# Side-chain preferences of a minibinder against toxin CcdB

Target sequence, toxin CcdB from Pseudomonadota: MEELSRFDVAEYNGVLMVTVESELLPPDPAVVVIPLLPNYPAVRHLNPELEHDGQHLVLATRLIAAVRRAGLRRVGTVADQGDLVTKAVDVLMAGV

Starting minibinder, 64 residues: SILEELREKIEKLIKKIKDPQKKAIAIFKLPAIAGEEEIDGDEEKIEKKYRKLLEFVKEVIKKQ

This is the structural model for those sequences.
Amino acid sequence: MEELSRFDVAEYNGVLMVTVESELLPPDPAVVVIPLLPNYPAVRHLNPELEHDGQHLVLATRLIAAVRRAGLRRVGTVADQGDLVTKAVDVLMAGV
Amino acid sequence: SILEELREKIEKLIKKIKDPQKKAIAIFKLPAIAGEEEIDGDEEKIEKKYRKLLEFVKEVIKKQ
Repeated sequence: MEELSRFDVAEYNGVLMVTVESELLPPDPAVVVIPLLPNYPAVRHLNPELEHDGQHLVLATRLIAAVRRAGLRRVGTVADQGDLVTKAVDVLMAGV
Repeated sequence: SILEELREKIEKLIKKIKDPQKKAIAIFKLPAIAGEEEIDGDEEKIEKKYRKLLEFVKEVIKKQ
């Protein structure tokens, strides 16, 4: 089982997702993720376009979910674009 | 087990979904991914959830 850090990109069954939990949280079998989708409509601030592995993908922020860590495969990170992810979560949760 | 067989069947069908949003939604609804198998513990309820998801995935594929 691979460790997942904040802003890592995980994969399950061909679907990519970004981990969005603080690294200060205690260990838990679940992790909060947002899917990173191709051909999804970008929405400024809420659904930003991110670059991963040479592809332009959209963070589908309203599809945020808690999923089991087991079974997820770490395939990269978008930490260099973390401000876009944090802003999207802020817009979702606080409207700003 | 029957739950494992259902999960594997659904996962194979999910790979055939073309719409990325519907594919992600289906993955997140899997009882094994949502953690529901550990929380509920009632195999009959879990099996019904798998069978309901199987029908959803079949309908998505049929319409595409």

The site on the target is a mostly hydrophobic surface of strands bordered by loops. Target residues Met17, Val33, Pro35, Ala65 and Val67 form its center, with Leu63 nearby, while Tyr12, Asn13 and Val15 line one edge. The target's Leu37 and the loop from Pro38 to Pro41 make up one end of the site, and its Ala30, Ala66 and positively charged Arg68 lie toward the other.

The starting binder covers this surface mainly with helix 2. Its Pro20 and Gln21 meet the loop end, Ile27 and Phe28 occupy the middle, and Ile33 and Glu38 reach target Arg68. Helix 1 adds contacts along the edge through Glu11 and Lys15.

All structures here are predictions, and designs are ranked by a computational score, not by experiment. Each edit was made on the best design so far and compared with it.

## Helix 1 and the loop beyond helix 2

Binder Glu11, in helix 1, was changed to glutamine. The glutamate had packed against target Tyr12 and hydrogen-bonded to it, and also made a backbone hydrogen bond with target Asn13. The variant ranked worse. Glutamine kept only the hydrogen bond to Tyr12, and the pose shifted: binder Pro31 gained contacts with target Tyr12, Val67 and Arg68, while binder Lys15 left Asn13 and binder Pro20 left Leu37 and Pro38. Since the two side chains are nearly the same size, the missing negative charge may have altered how the binder settles on the site.

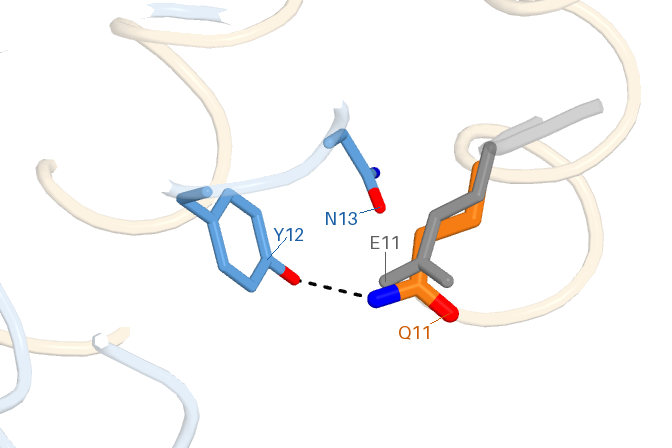
Glu11 to glutamine beside target Tyr12 and Asn13; in all close-ups the old side chain is gray, the new one orange and the target's residues blue. In every panel, a dashed line is a polar contact in that particular model; the text counts only contacts that most of the models share.

Binder Asp40, in the loop after helix 2, was replaced by serine. The aspartate had no consistent contact with the target. This design ranked better and became the running best. Serine made no consistent contact either. Elsewhere, binder Gln21 took over from Pro20 in packing on target Leu37, and binder Arg7 came to rest against target Arg68 despite their like charges. Target Asn13 lost its backbone hydrogen bond with binder Glu11 and its packing with Lys15. These contacts do not explain the improvement, which could reflect the loop's shape or local charge.

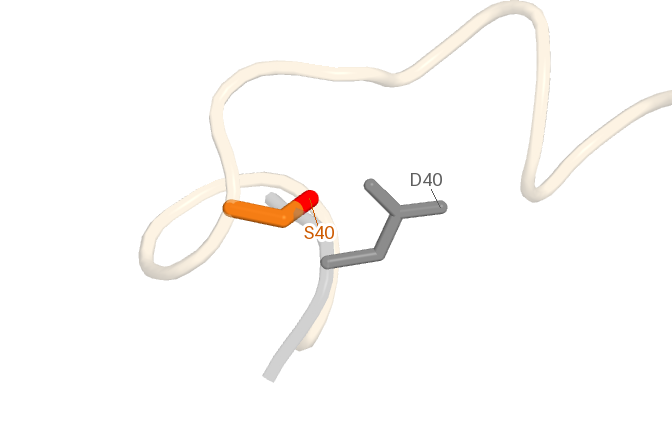
Asp40 to serine, with the old binder laid onto the new pose and no target residue close enough to be drawn.

## Around target Arg68

Binder Ala34, in helix 2, was changed to phenylalanine. The alanine had only grazed target Arg68. The design ranked far worse. The ring also barely reached Arg68, so the added bulk brought no new packing. Binder Glu38 gained a salt bridge to that arginine, while binder Arg7 moved off it and Gln21 lost target Leu37. A large hydrophobic group with no surface to cover may disturb the seating of this part of the helix.

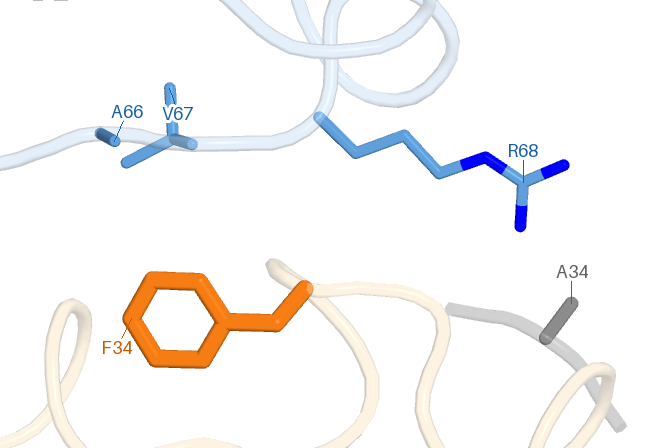
Ala34 to phenylalanine near target Ala66, Val67 and Arg68, with the old binder laid onto the new pose.

Binder Glu4, near the start of helix 1, was replaced by isoleucine. In the running best, the glutamate formed a salt bridge with target Arg68. The variant ranked far worse. No confident pose was predicted, so the isoleucine's contacts cannot be described. A hydrocarbon side chain cannot pair with arginine's charge, and the loss may have mattered more because binder Arg7 was placing another positive charge close by.

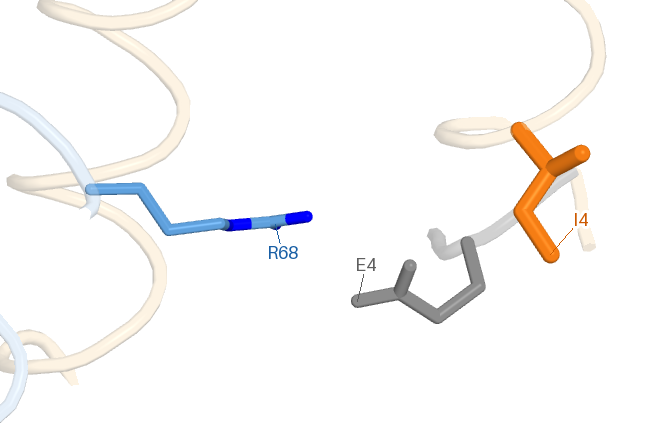
Glu4 to isoleucine, shown with target Arg68.

Binder Ala34, still only lightly touching target Arg68, was changed to tryptophan. The design ranked far worse. It had no confident pose, whereas the somewhat smaller phenylalanine had retained one. Together, the two substitutions suggest that this position accommodates large aromatic rings poorly, although neither shows whether a modest increase in size would be tolerated.

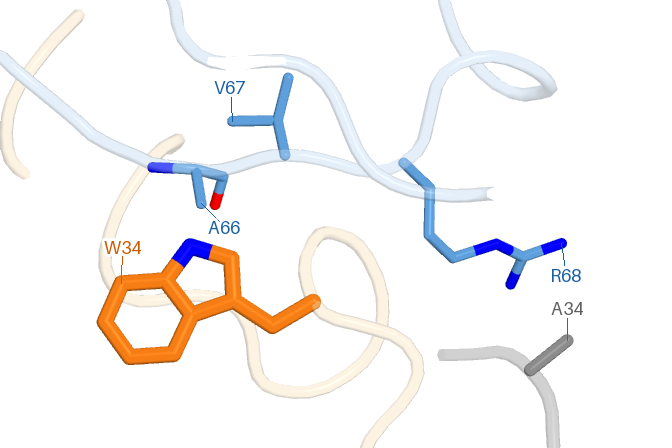
Ala34 to tryptophan near target Ala66, Val67 and Arg68, with the old binder laid onto the new pose.

## The target's loop and hydrophobic center

Binder Gln21, early in helix 2, was changed to arginine. The glutamine had packed against target Leu37 and Tyr40. The variant ranked far worse, and the binder could not be placed with confidence. Arginine can stack on a tyrosine ring, but it is longer than glutamine and carries a charge that needs water or an acidic partner. Either property could make it a poor fit beside this leucine and tyrosine.

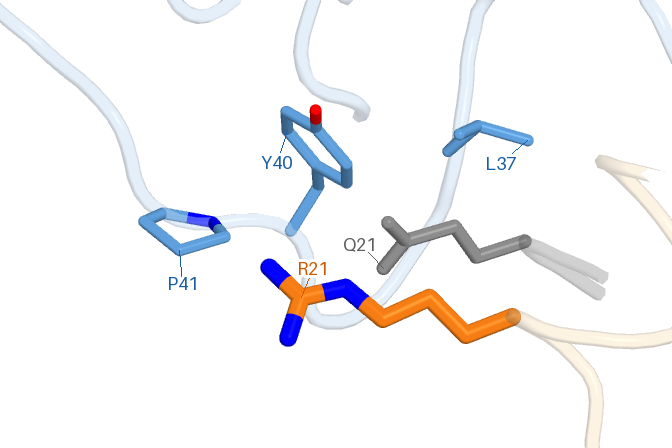
Gln21 to arginine, shown with target Leu37, Tyr40 and Pro41.

Binder Phe28, in the middle of helix 2, was replaced by alanine. Its ring had rested on target Met17, Val33, Ile34, Pro35, Ala65 and Val67. The design ranked far worse. Alanine barely reached target Leu63 and Ala65, although binder Ala24 picked up packing on target Leu37 and binder Ile27 on Met17. The likely cause is the loss of buried nonpolar surface at the center of the site, since a methyl group cannot cover the area spanned by a phenyl ring.

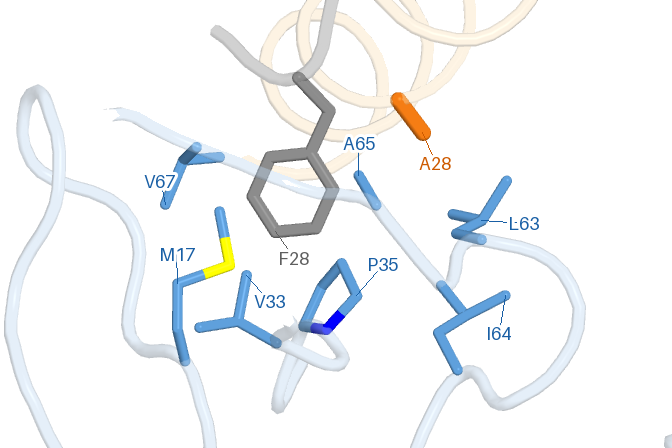
Phe28 to alanine among target Met17, Val33, Pro35, Leu63, Ile64, Ala65 and Val67.

## The edge at target Tyr12 and Asn13

Binder Lys15, late in helix 1, was changed to proline. The lysine had made only slight contact with target Asn13. The variant ranked far worse and gave no confident pose. With so little direct contact to lose, the cause probably lies in the binder's own structure. Proline lacks the backbone amide hydrogen that helical hydrogen bonding requires, and it tends to bend or end a helix.

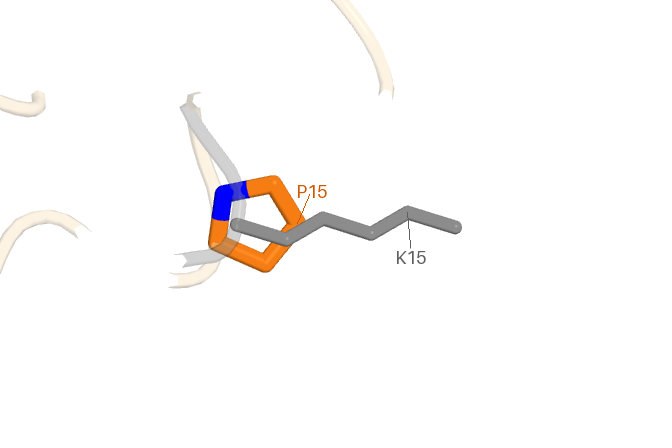
Lys15 to proline, with the old binder laid onto the new pose and no target residue close enough to be drawn.

Binder Glu11, which in the running best hydrogen-bonded to target Tyr12, was replaced by lysine. The design ranked far worse, and no confident pose emerged. Lysine reverses the charge, and its ammonium group cannot accept a hydrogen bond from the tyrosine hydroxyl. Taken with the milder decline for neutral glutamine, this suggests that these designs favor an acidic residue at position 11.

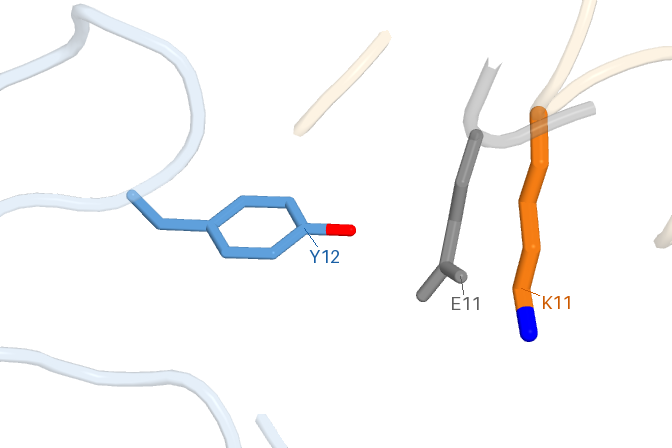
Glu11 to lysine, shown with target Tyr12.

Binder Ile27, in helix 2, was changed to glycine. The isoleucine had lain against target Tyr12 and Val15. The variant ranked far worse, with no confident placement on the target. Glycine has no side chain to cover the tyrosine ring and the valine, and it also makes a helix more flexible. Both effects may contribute, and this edit does not separate them.

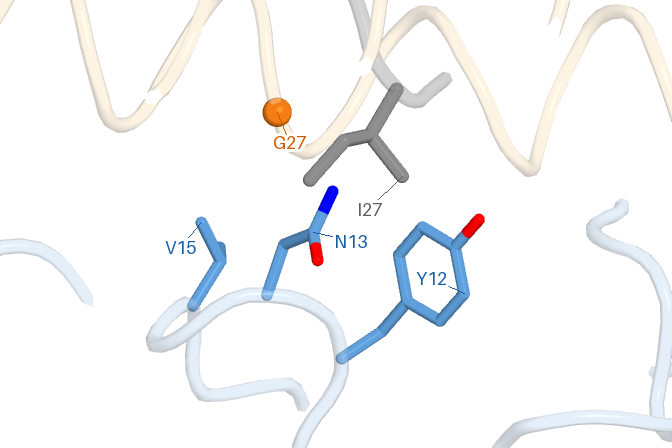
Ile27 to glycine, shown with target Tyr12, Asn13 and Val15.

## Helix 2 along the target's strands

Binder Gly35, late in helix 2, was replaced by histidine. The glycine had no persistent contact with the target. The design ranked better and became the running best. In a shifted pose, histidine packed against target Ala30, Ala66, Val67 and Arg68. Binder Gln21 gained a hydrogen bond to the backbone of target Asn39, while binder Ala24 and Ile25 packed on target Val15 and Leu37, respectively. Binder Arg7 moved away from target Arg68, and Glu11 lost its hydrogen bond to target Tyr12. The ring probably helps by covering a patch that glycine could not reach, though the wider rearrangement may also contribute.

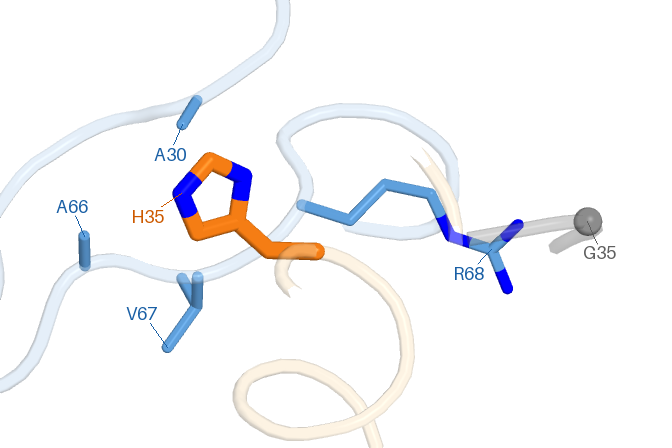
Gly35 to histidine beside target Ala30, Ala66, Val67 and Arg68, with the old binder laid onto the new pose.

Binder Ile27, now packing on target Tyr12, Asn13 and Val15, was changed to leucine. The variant ranked far worse. Leucine stayed against Asn13 and Val15 but no longer packed on Tyr12. These side chains are isomers, with isoleucine branching nearer the backbone, so shape appears to matter beyond hydrophobicity. Because leucine suits helices well, lost packing on the tyrosine is the simplest explanation that also fits the glycine result.

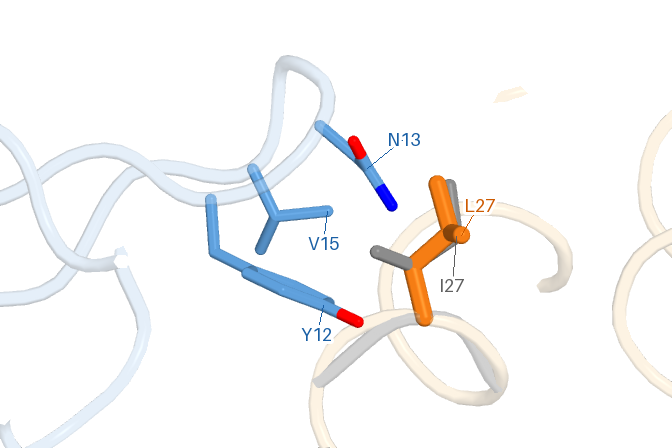
Ile27 to leucine, shown with target Tyr12, Asn13 and Val15.

Binder Pro31, within helix 2, was replaced by leucine. The proline had packed on target Tyr12 and Val67, and its backbone hydrogen-bonded to that of target Arg68. The design ranked better and was carried forward. Leucine kept the same contacts. Binder Glu11 regained its packing and hydrogen bond with target Tyr12, and binder Arg7 again approached Arg68. Meanwhile, binder Gln21 lost its bond to target Asn39, Ile25 left target Leu37 and His35 left target Ala66. This mixed exchange offers no clear explanation, but leucine may support a more regular helix while keeping the position hydrophobic.

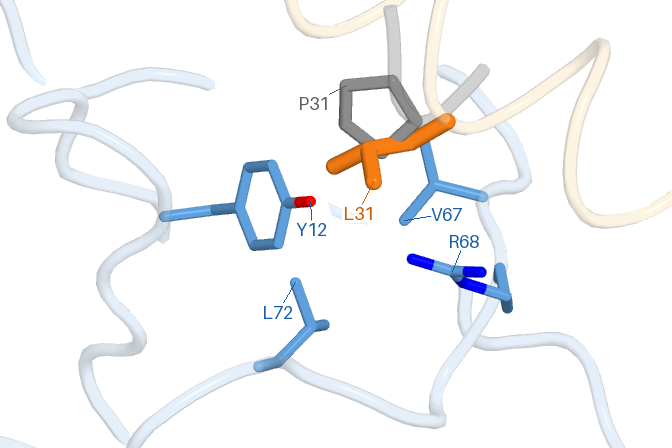
Pro31 to leucine, shown with target Tyr12, Val67, Arg68 and Leu72.

## Beside target Asn13 and Val15

Binder Lys15 was again changed to proline, now in the design carrying His35 and Leu31. As before, the lysine only brushed target Asn13. The variant ranked far worse. This time a pose was obtained, in which proline also brushed Asn13 and binder Glu11 lost its packing on target Tyr12. The same decline in two backgrounds is consistent with proline distorting helix 1.

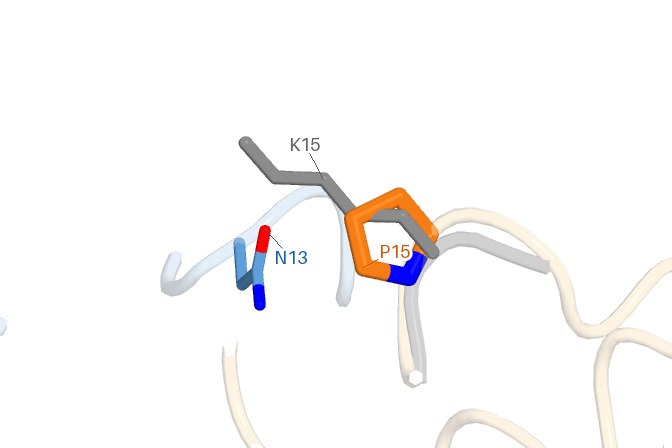
Lys15 to proline, shown with target Asn13.

Binder Ala24, in helix 2, was changed to glycine. The alanine had made marginal contact with target Val15, Pro35 and Leu37. The design ranked better and became the running best. Glycine barely touched Val15 and Leu37, but the neighboring binder Ile25 now packed on target Leu37 and Tyr40, and Gln21 recovered its hydrogen bond to the backbone of target Asn39. Binder Arg7 withdrew from target Arg68, and Glu11 lost its contacts with target Tyr12. Removing the methyl group may let this end of the helix settle against the target's loop, outweighing glycine's usual cost in a helix.

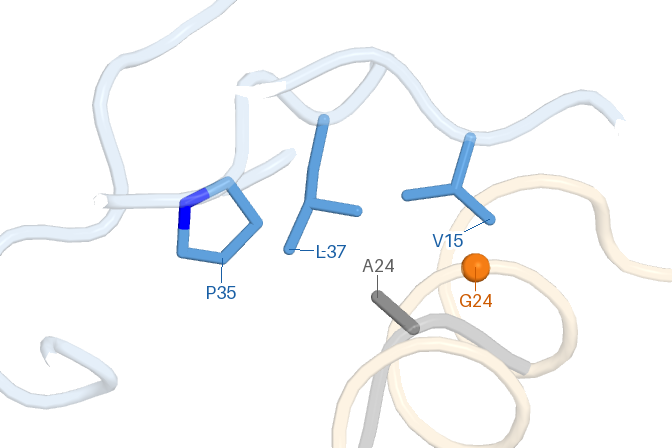
Ala24 to glycine, shown with target Val15, Pro35 and Leu37.

## The patch at target Ala30, Ala66 and Val67

Binder His35, which was packing on target Ala30, Ala66 and Val67, was replaced by proline. The variant ranked far worse. Proline retained only Val67. Binder Ile27 gained packing on target Asn13 and Phe28 on target Val67, while Ile25 lost target Tyr40. Like the original glycine, proline probably reaches too little of this patch, and it may also strain helix 2.

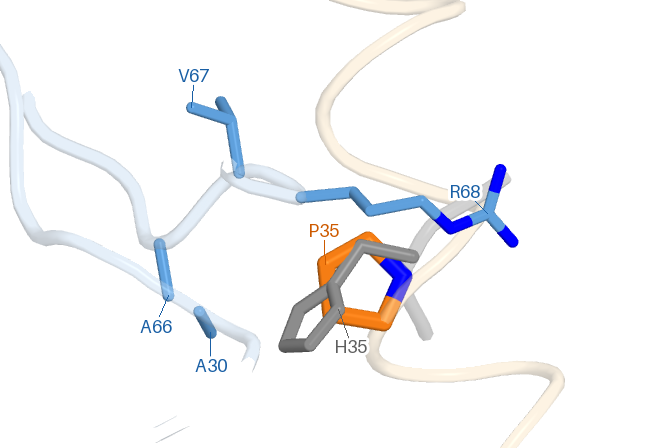
His35 to proline, shown with target Ala30, Ala66, Val67 and Arg68.

## The interface as a whole

The best design overall combines four changes: Ala24 to glycine, Pro31 to leucine, Gly35 to histidine and Asp40 to serine. It ranked far better than the starting design, and its interface is predicted with confidence.

Final minibinder: SILEELREKIEKLIKKIKDPQKKGIAIFKLLAIAHEEEISGDEEKIEKKYRKLLEFVKEVIKKQ

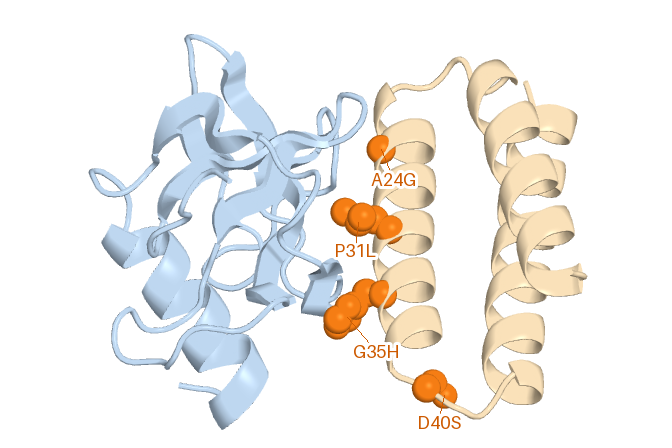
The whole final complex, with the target pale blue, the binder pale orange and the side chains that differ from the start as orange spheres.

The predictions favor a binder that lays a largely hydrophobic helical face across the target's strands. Position 28 calls for a large nonpolar side chain, here phenylalanine against target Met17, Val33, Pro35, Leu63 and Ala65. Position 27 favors isoleucine over both leucine and glycine for covering target Tyr12 and Val15. Leucine at 31 packs on target Tyr12, Met17 and Val67, and a histidine ring at 35 extends the interface over target Ala30, Ala66 and Val67.

At the loop end, the favored arrangement has glutamine at binder position 21, packing on target Tyr40 and hydrogen-bonding to the backbone of Asn39, with glycine at 24. Binder Pro20 rests on target Pro38, Ile25 on target Leu37 and Tyr40, and at the far end Glu38 forms a salt bridge with target Arg68, although these three positions were never varied.

The predictions disfavor large aromatic residues at binder position 34, arginine at 21, alanine at 28 and proline at 15 or 35. They also favored keeping the glutamates at 4 and 11 where these were tested, even though neither is among the final contacts. Above all, they favor side chains whose size and shape match the surface opposite, carried on helices free of internal prolines.